Scientist: The target is an RNase H type-1 domain-containing protein from Bacteria candidate phyla.

Target sequence: MSSPSKVTMYVDGSSRGNPGPAGIGIVIFADDDEIHPIEEISKYIGITTNNVAEYEAIIHALKWIIANDAAHATIKLDSELAYKQITGTYRIKSPRIAPQLKRINTLKNQIKDVLLVQIPRTGNKLANRLAQRASKKVQVKHHKFDQQQLLEQ

Starting binder: EEYEFLNDEIRELIRELRELGYNVSLLGASPESRELYERELRELLEEARRRKRRNENDEDDEEEEEEEE

Folding the sequences together gives this model.
């Protein structure tokens, strides 16, 4: 499959609870075709907060751009907070987010051209659904911790 | 330095998009891509205007809220 010259990526991160089981969703379109995605990603990322999940989705998208050598990319997201933190409008004081922001800055320095767009949530429904689906794929069973502990009281 | 790739037309497109609730930033832009960015921003602005017209004429906003239960 030939590498696309331009990609458009819709990204979202979601958790069930804050923190809670979390997933990312990414929908990738090539060139000017926003009808037939070339890839959809729905991936569980562990227990974390919604904001961390948003950053992980962006990190995954940047890694995809590098791995596929995409010359031009547009990343569309619906989180105003993540957008403003990444673009430097808000100063980051949270120790939880600062490492992820550093990762994003490192990755974007390896990419020639990236357009970051914050869009309305209603325009990001498929990515949101993929993220939520990923957060739900984990069966949160109690570890079979231990009928034995209960009996031994 | 990267801001010097922006001409007045791109800045105007970004301003118009922001008024419609779309925030846009160029993260590492090269001068060779100026025409691509301008076209991308114009297409995004048309989408934003189309969405605004739909919202003003469309009264089933609840349908979008019902998707997530």
């Amino acid at each position: 499959m030939s590498s696309p010259s331009k990609v458009t990526m819709y990204v979202d991160g979601s958790s069930r609870g804050n923190p809670g089981p979390a997933g990312i969703g990414i929908v990738i379109f090539a060139d000017d075709d926003e009808i037939h995605p070339i890839e959809e990603i729905s991936k569980y990322i562990g227990i974390t907060t919604n904001n961390v999940a948003e950053y992980e989705a962006i990190i995954h998208a940047l890694k995809w751009i590098i791995a596929n050598d995409a010359a031009h990319a547009t990343i569309k997201l619906d989180s105003e907070l993540a957008y403003k933190q990444i673009t430097g409008t808000y100063r980051i004081k949270s120790p939880r987010i600062a490492p992820q922001l550093k990762r994003i800055n490192t990755l974007k320095n390896q990419i020639k051209d990236v357009l970051l767009v914050q869009i309305p949530r209603t325009g990001n429904k498929l990515a949101n659904r993929l993220a939520q689906r990923a957060s739900k794929k984990v069966q949160v069973k109690h570890h079979k911790f231990d009928q034995q502990q209960l009996l031994e009281q | 330095e990267e801001y010097e790739f922006l001409n007045d037309e791109i800045r105007e497109l970004i301003r118009e998009l922001r008024e419609l609730g779309y925030n846009v930033s160029l993260l590492g832009a090269s001068p060779e891509s100026r025409e691509l960015y301008e076209r991308e921003l114009r297409e995004l602005l048309e989408e934003a205007r189309r969405r605004k017209r739909r919202n003003e004429n469309d009264e089933d906003d609840e349908e979008e809220e019902e998707e997530e239960e």

All structures and binding effects here are computed, and none is measured.

What happens with isoleucine in place of Ser25, on the binder's strand?

Colleague: Predicted affinity is lower. Ser25 hydrogen bonds to the target's Tyr83 through both side chain and backbone. Isoleucine keeps the backbone pairing with target Leu116 and adds packing against Thr87 and Leu116, but loses the bonds to Tyr83, apparently a poor trade here.

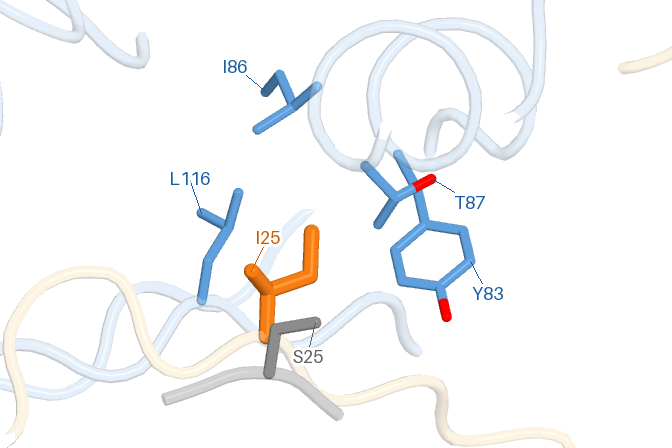
Isoleucine in place of Ser25 near target Tyr83, Thr87 and Leu116, with the old side chain gray, the new one orange and target residues blue. The close-ups each come from a single predicted structure, whose polar contacts are dashed; a bond that most other predictions lack is treated as absent in the text.

Scientist: And methionine in place of Ala29, in the loop after that strand?

Colleague: The calculation disfavors it. Both side chains only graze the target's Lys112 and Asp113, so the contacts don't explain the drop.

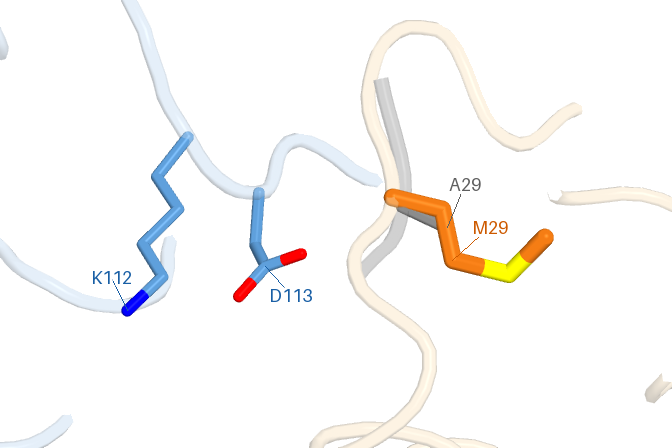
Methionine in place of Ala29, with target Lys112 and Asp113.

Scientist: What about leucine in place of Glu2, near the binder's N-terminus, together with isoleucine in place of Ser25?

Colleague: This mutant has lower predicted affinity. Leu2 rests against target Thr87, whereas glutamate has no lasting contact. Ile25 again lacks the hydrogen bonds to Tyr83, and the added packing doesn't seem to compensate.

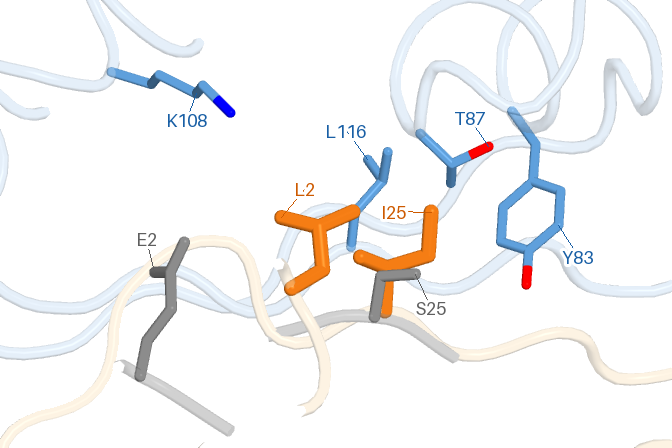
Isoleucine in place of Ser25 and leucine in place of Glu2, with target Tyr83, Thr87, Lys108 and Leu116.

Scientist: In the binder's acidic tail, what about tyrosine in place of Glu67 and histidine in place of Glu68?

Colleague: Predicted affinity is about the same. Glu67's salt bridge to target Arg129 disappears, and neither new residue settles on the target, suggesting that the bridge contributes little.

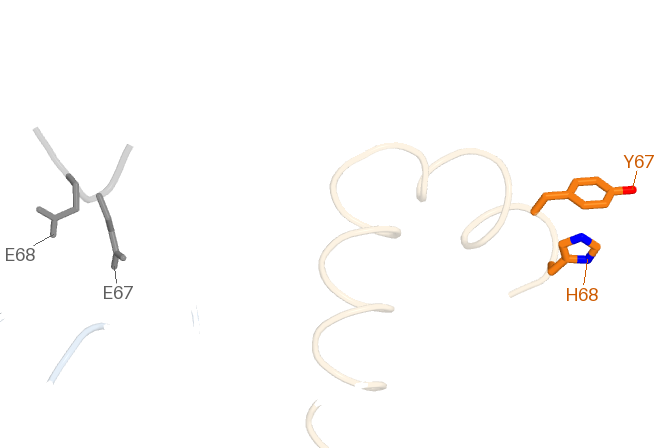
Tyrosine in place of Glu67 and histidine in place of Glu68, with the old binder overlaid on the new pose and no target residue close enough to draw.

Scientist: Suppose we put tyrosine in place of Ser25 and histidine in place of Tyr37, on the binder's second helix?

Colleague: The pair is disfavored by the calculation. Ser25 bonds to target Tyr83 and Tyr37 to target Asp113, but the mutant's placement is too uncertain to say what replaces those bonds. Neither substitution can be blamed alone.

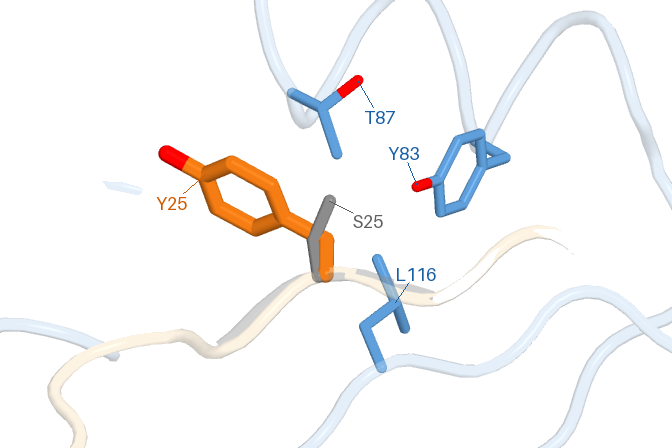
Tyrosine in place of Ser25, with target Tyr83, Thr87 and Leu116.

Scientist: How does glutamine in place of Glu16 fare, on the first helix?

Colleague: It leaves predicted affinity essentially unchanged. Neither residue keeps in touch with the target, so the charge probably matters little.

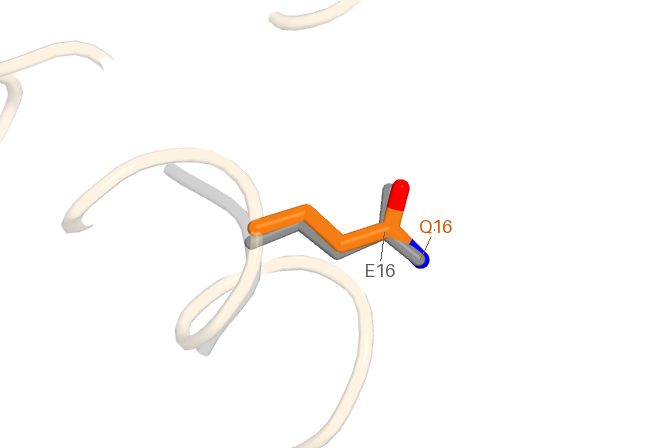
Glutamine in place of Glu16, with no target residue close enough to draw.

Scientist: And aspartate in place of Glu67?

Colleague: The calculation is indifferent. The shorter acid loses the salt bridge to target Arg129, further evidence that it is dispensable.

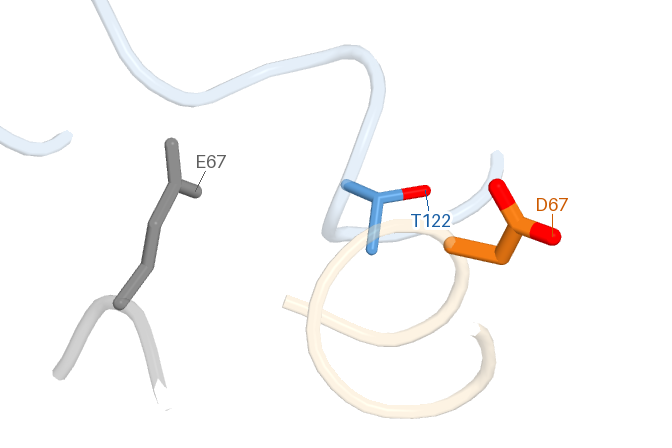
Aspartate in place of Glu67 near target Thr122, with the old binder overlaid on the new pose.

Scientist: On the second helix, what about glutamine in place of Ser33 and proline in place of Glu43?

Colleague: Predicted affinity is far lower. Ser33 hydrogen bonds to target His72 and Asp113, while Glu43 sits near the like-charged target Asp32. The mutant has no reliable placement. Proline could disrupt the helix, or glutamine could be too long for serine's bonds, but the two effects can't be separated.

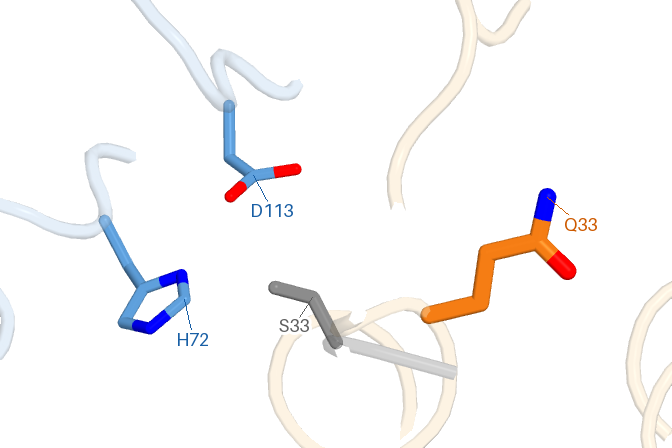
Glutamine in place of Ser33 near target His72 and Asp113, with the mutant overlaid on the earlier pose.

Scientist: What does lysine in place of Asn23 do, on the strand?

Colleague: It lowers predicted affinity. Lysine preserves the packing against target Tyr83 and the backbone pairing with Gln118, but only leans on Gln118 where asparagine's side chain hydrogen bonds to it. The short amide seems the better match.

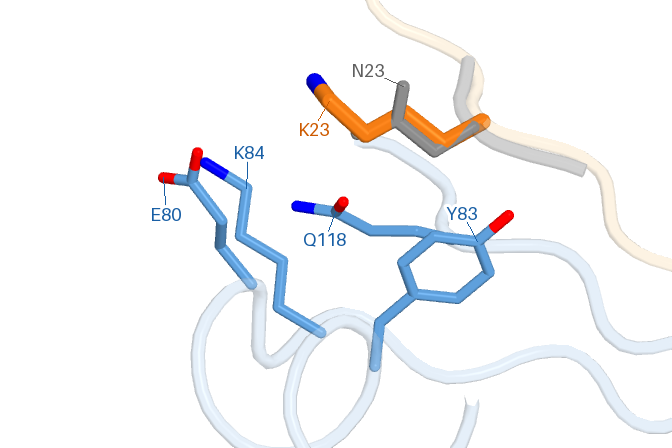
Lysine in place of Asn23, with target Glu80, Tyr83, Lys84 and Gln118.

Scientist: And glutamine in place of Leu36, on the second helix?

Colleague: Predicted affinity holds about level. Leucine lies against target His72, whereas glutamine just brushes it, and the binder shifts position. That packing looks nonessential.

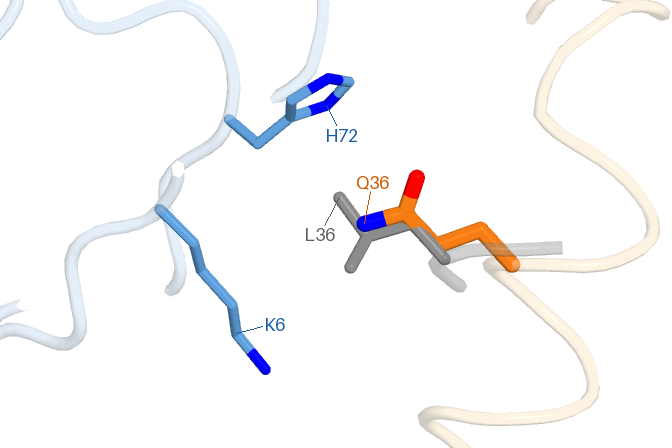
Glutamine in place of Leu36, with target Lys6 and His72.

Scientist: What about serine in place of Gly28, at the end of the strand?

Colleague: It is strongly favored by the calculation and becomes the running best. Glycine only skims target residues 112 to 114. Serine's hydroxyl hydrogen bonds to the target backbone at Lys108, Ile111 and Lys112, while its own backbone pairs with Val114. A small polar group apparently anchors the strand's end in this target loop.

Nearby, binder Leu27 gains contact with target Ile86, and binder Ser30 and Glu32 with Lys112, although binder Val24 loses contact with Leu115.

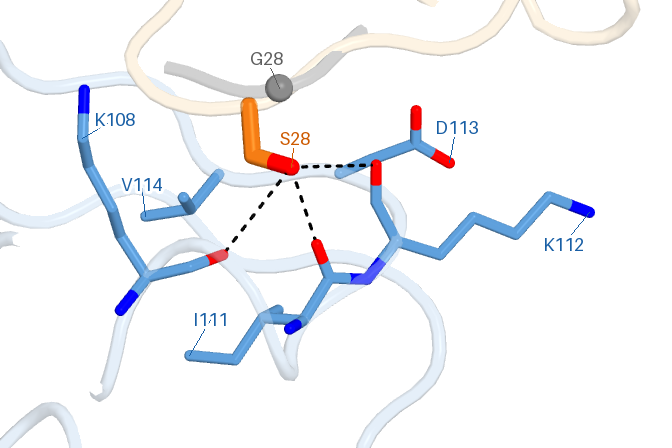
Serine in place of Gly28, with target Lys108, Ile111, Lys112, Asp113 and Val114.

Scientist: Keeping Ser28, what about glutamine in place of Glu1 and leucine in place of Glu2?

Colleague: Predicted affinity falls below that of the running best. Neither position holds a contact with the target before or after, and binder Val24 even regains target Leu115, so the interface offers no clear explanation.

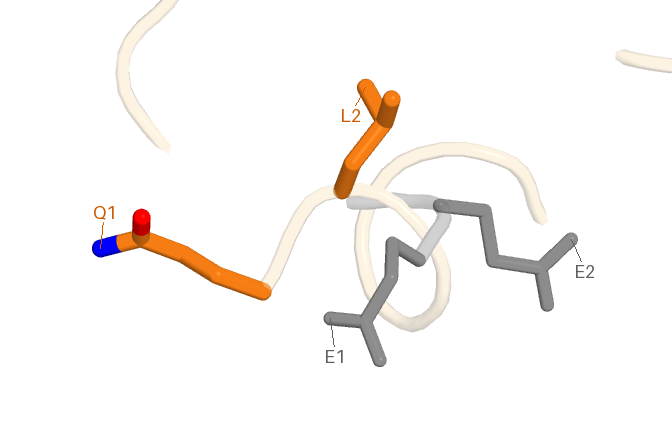
Glutamine in place of Glu1 and leucine in place of Glu2, with the old binder overlaid on the new pose and no target residue close enough to draw.

Scientist: How about isoleucine in place of Asn23 with lysine in place of Leu36?

Colleague: The calculation strongly disfavors this mutant. Isoleucine cannot make asparagine's side-chain bond to target Gln118, and lysine puts a charge where leucine meets target His72. Either could matter, and the binder's position is too uncertain to read new contacts.

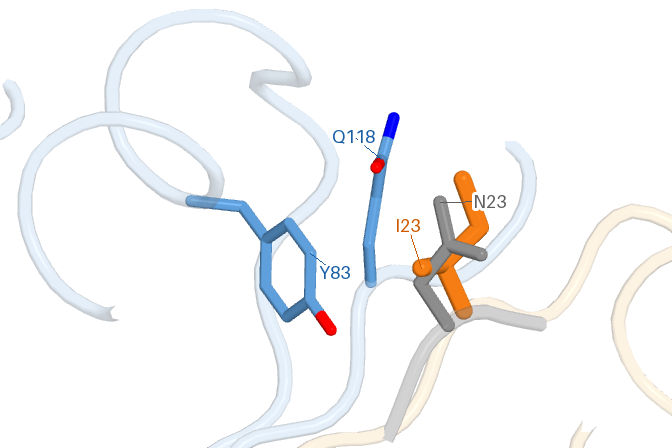
Isoleucine in place of Asn23, with target Tyr83 and Gln118.

Scientist: And asparagine in place of Tyr22, just before the strand?

Colleague: Predicted affinity drops sharply. The tyrosine ring lies against target Ile119 and Pro120, while asparagine scarcely reaches Gln118 and Pro120. This nonpolar patch seems to need a broad side chain over it.

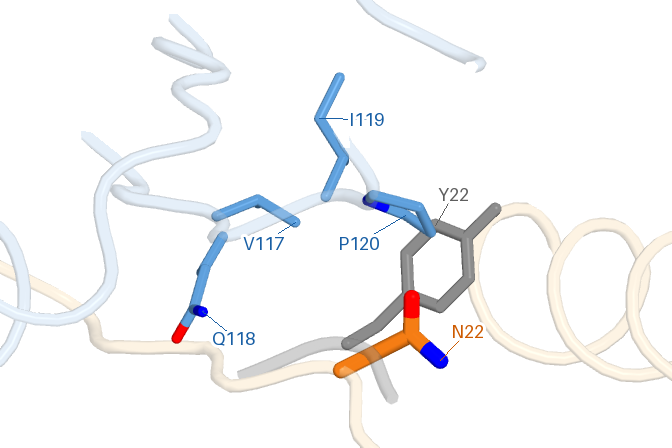
Asparagine in place of Tyr22, with target Val117, Gln118, Ile119 and Pro120.

Scientist: What about glutamine in place of Leu26, on the strand, and aspartate in place of Glu40, on the second helix?

Colleague: Predicted affinity is higher, making this the running best. Gln26 sits against target Leu115, as leucine does. Asp40 gives up glutamate's salt bridge to target Lys6, but hydrogen bonds to His72 and also touches Leu115. Binder Leu27 loses target Ile86, and binder Glu32 loses its salt bridge to Lys112. The shorter acid may fit better, but neither substitution appears alone, so the credit belongs to the pair.

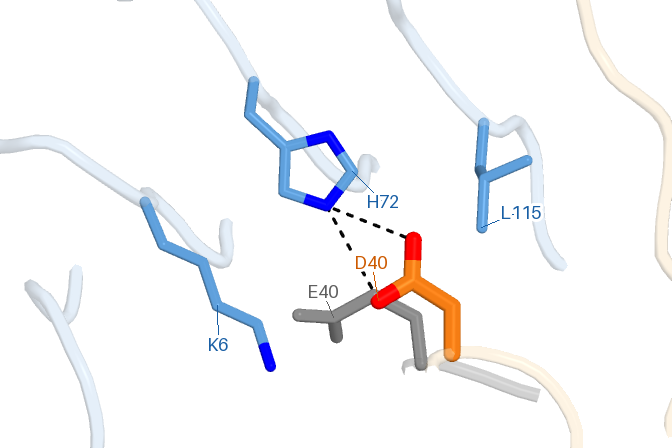
Aspartate in place of Glu40, with target Lys6, His72 and Leu115.

Scientist: With Gln26, Ser28 and Asp40 carried forward, what does methionine in place of Asn23 do?

Colleague: It is heavily disfavored by the calculation. No dependable pose emerges, but methionine lacks the amide that bonds to target Gln118. Losing that bond is a plausible cost shared with lysine and isoleucine.

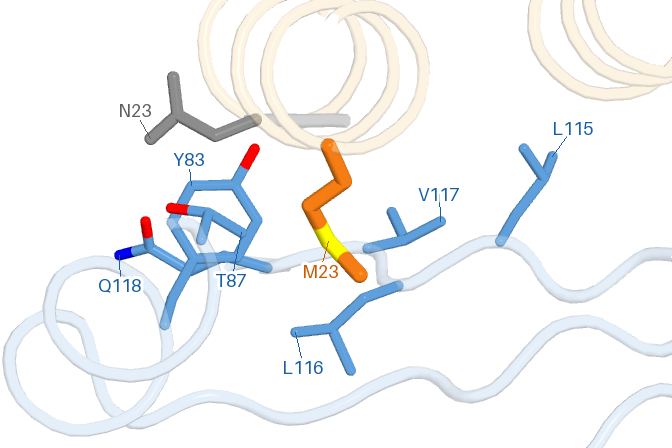
Methionine in place of Asn23 near target Tyr83 and Gln118, with the mutant overlaid on the earlier pose.

Scientist: And leucine in place of Ser25 with asparagine in place of Asp40?

Colleague: There is little change in predicted affinity. Leu25 loses the backbone hydrogen bond to target Tyr83 but adds packing against Leu116. Asn40 keeps Leu115 and loses the His72 bond. Meanwhile, binder Gln26 gains hydrogen bonds to target Asp113 and the Val114 backbone, and binder Ser28 rests against Lys108, so gains may offset losses. Ser25's side chain no longer bonds to Tyr83 in the running best, which may also make it easier to replace.

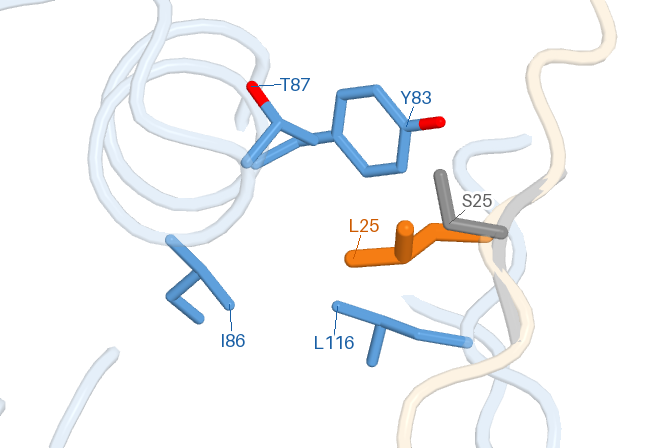
Leucine in place of Ser25, with target Tyr83, Ile86, Thr87 and Leu116.

Scientist: What about serine in place of Asp40?

Colleague: The calculation rates it about even with the running best. Serine loses the bond to target His72 and most contact with Leu115, while binder Leu36 moves against His72. Aspartate's bond therefore seems replaceable.

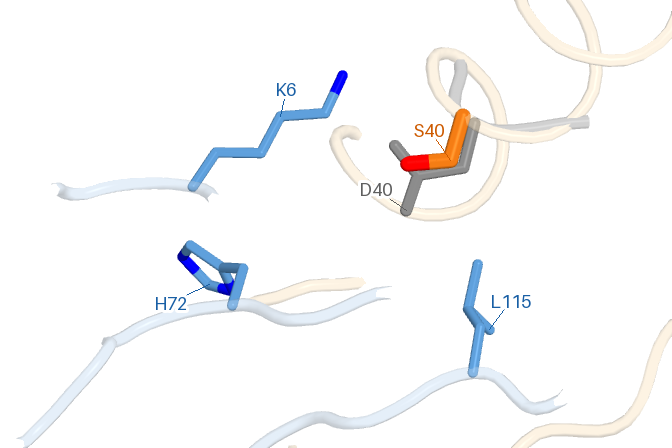
Serine in place of Asp40, with target Lys6, His72 and Leu115.

Scientist: Which design comes out best overall?

Colleague: The one with glutamine in place of Leu26, serine in place of Gly28 and aspartate in place of Glu40. Its predicted affinity is far higher than the starting binder's, and its interface is modelled with confidence.

Final binder: EEYEFLNDEIRELIRELRELGYNVSQLSASPESRELYERDLRELLEEARRRKRRNENDEDDEEEEEEEE

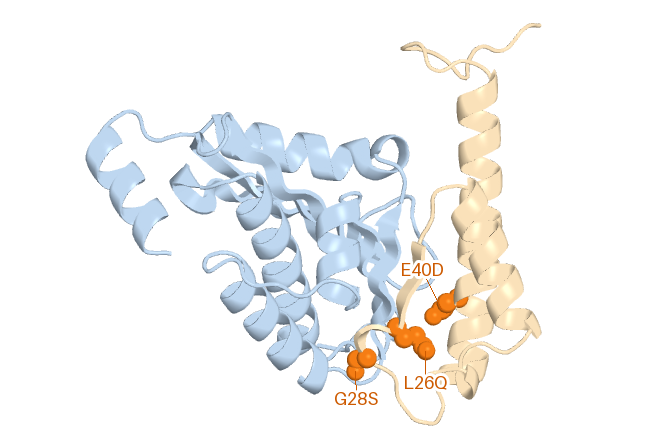
The whole final complex, with the target pale blue, the binder pale orange and side chains that differ from the start as orange spheres.

Scientist: So what does this target want from a binder?

Colleague: The predictions favor a strand that pairs with the target's backbone at Val114, Leu116 and Gln118 and is secured at both ends. At one end, binder Tyr22 supplies a large ring over target Ile119 and Pro120, and Asn23 a short amide for Gln118. At the other, binder Ser28 offers a small hydroxyl to the target backbone around Lys108 and Ile111, the clearest single gain. Between them, binder Val24 and Leu27 provide nonpolar packing, and serine is a safe choice at 25, though leucine is tolerated alongside Asn40.

From the binder's following loop and helix, Ser30 and Ser33 hydrogen bond to target Asp113, while Tyr37 and Leu44 cover Leu115 and Val117. Gln26 and Asp40 are favored together, with other short polar residues tolerated at 40.

The predictions argue against replacing Tyr22 with a small polar residue, exchanging Asn23 for a long or nonpolar one, and putting isoleucine at 25 or methionine at 29. They also disfavor Gln33 combined with a mid-helix proline at 43, and give little reason to preserve the tail's salt bridge.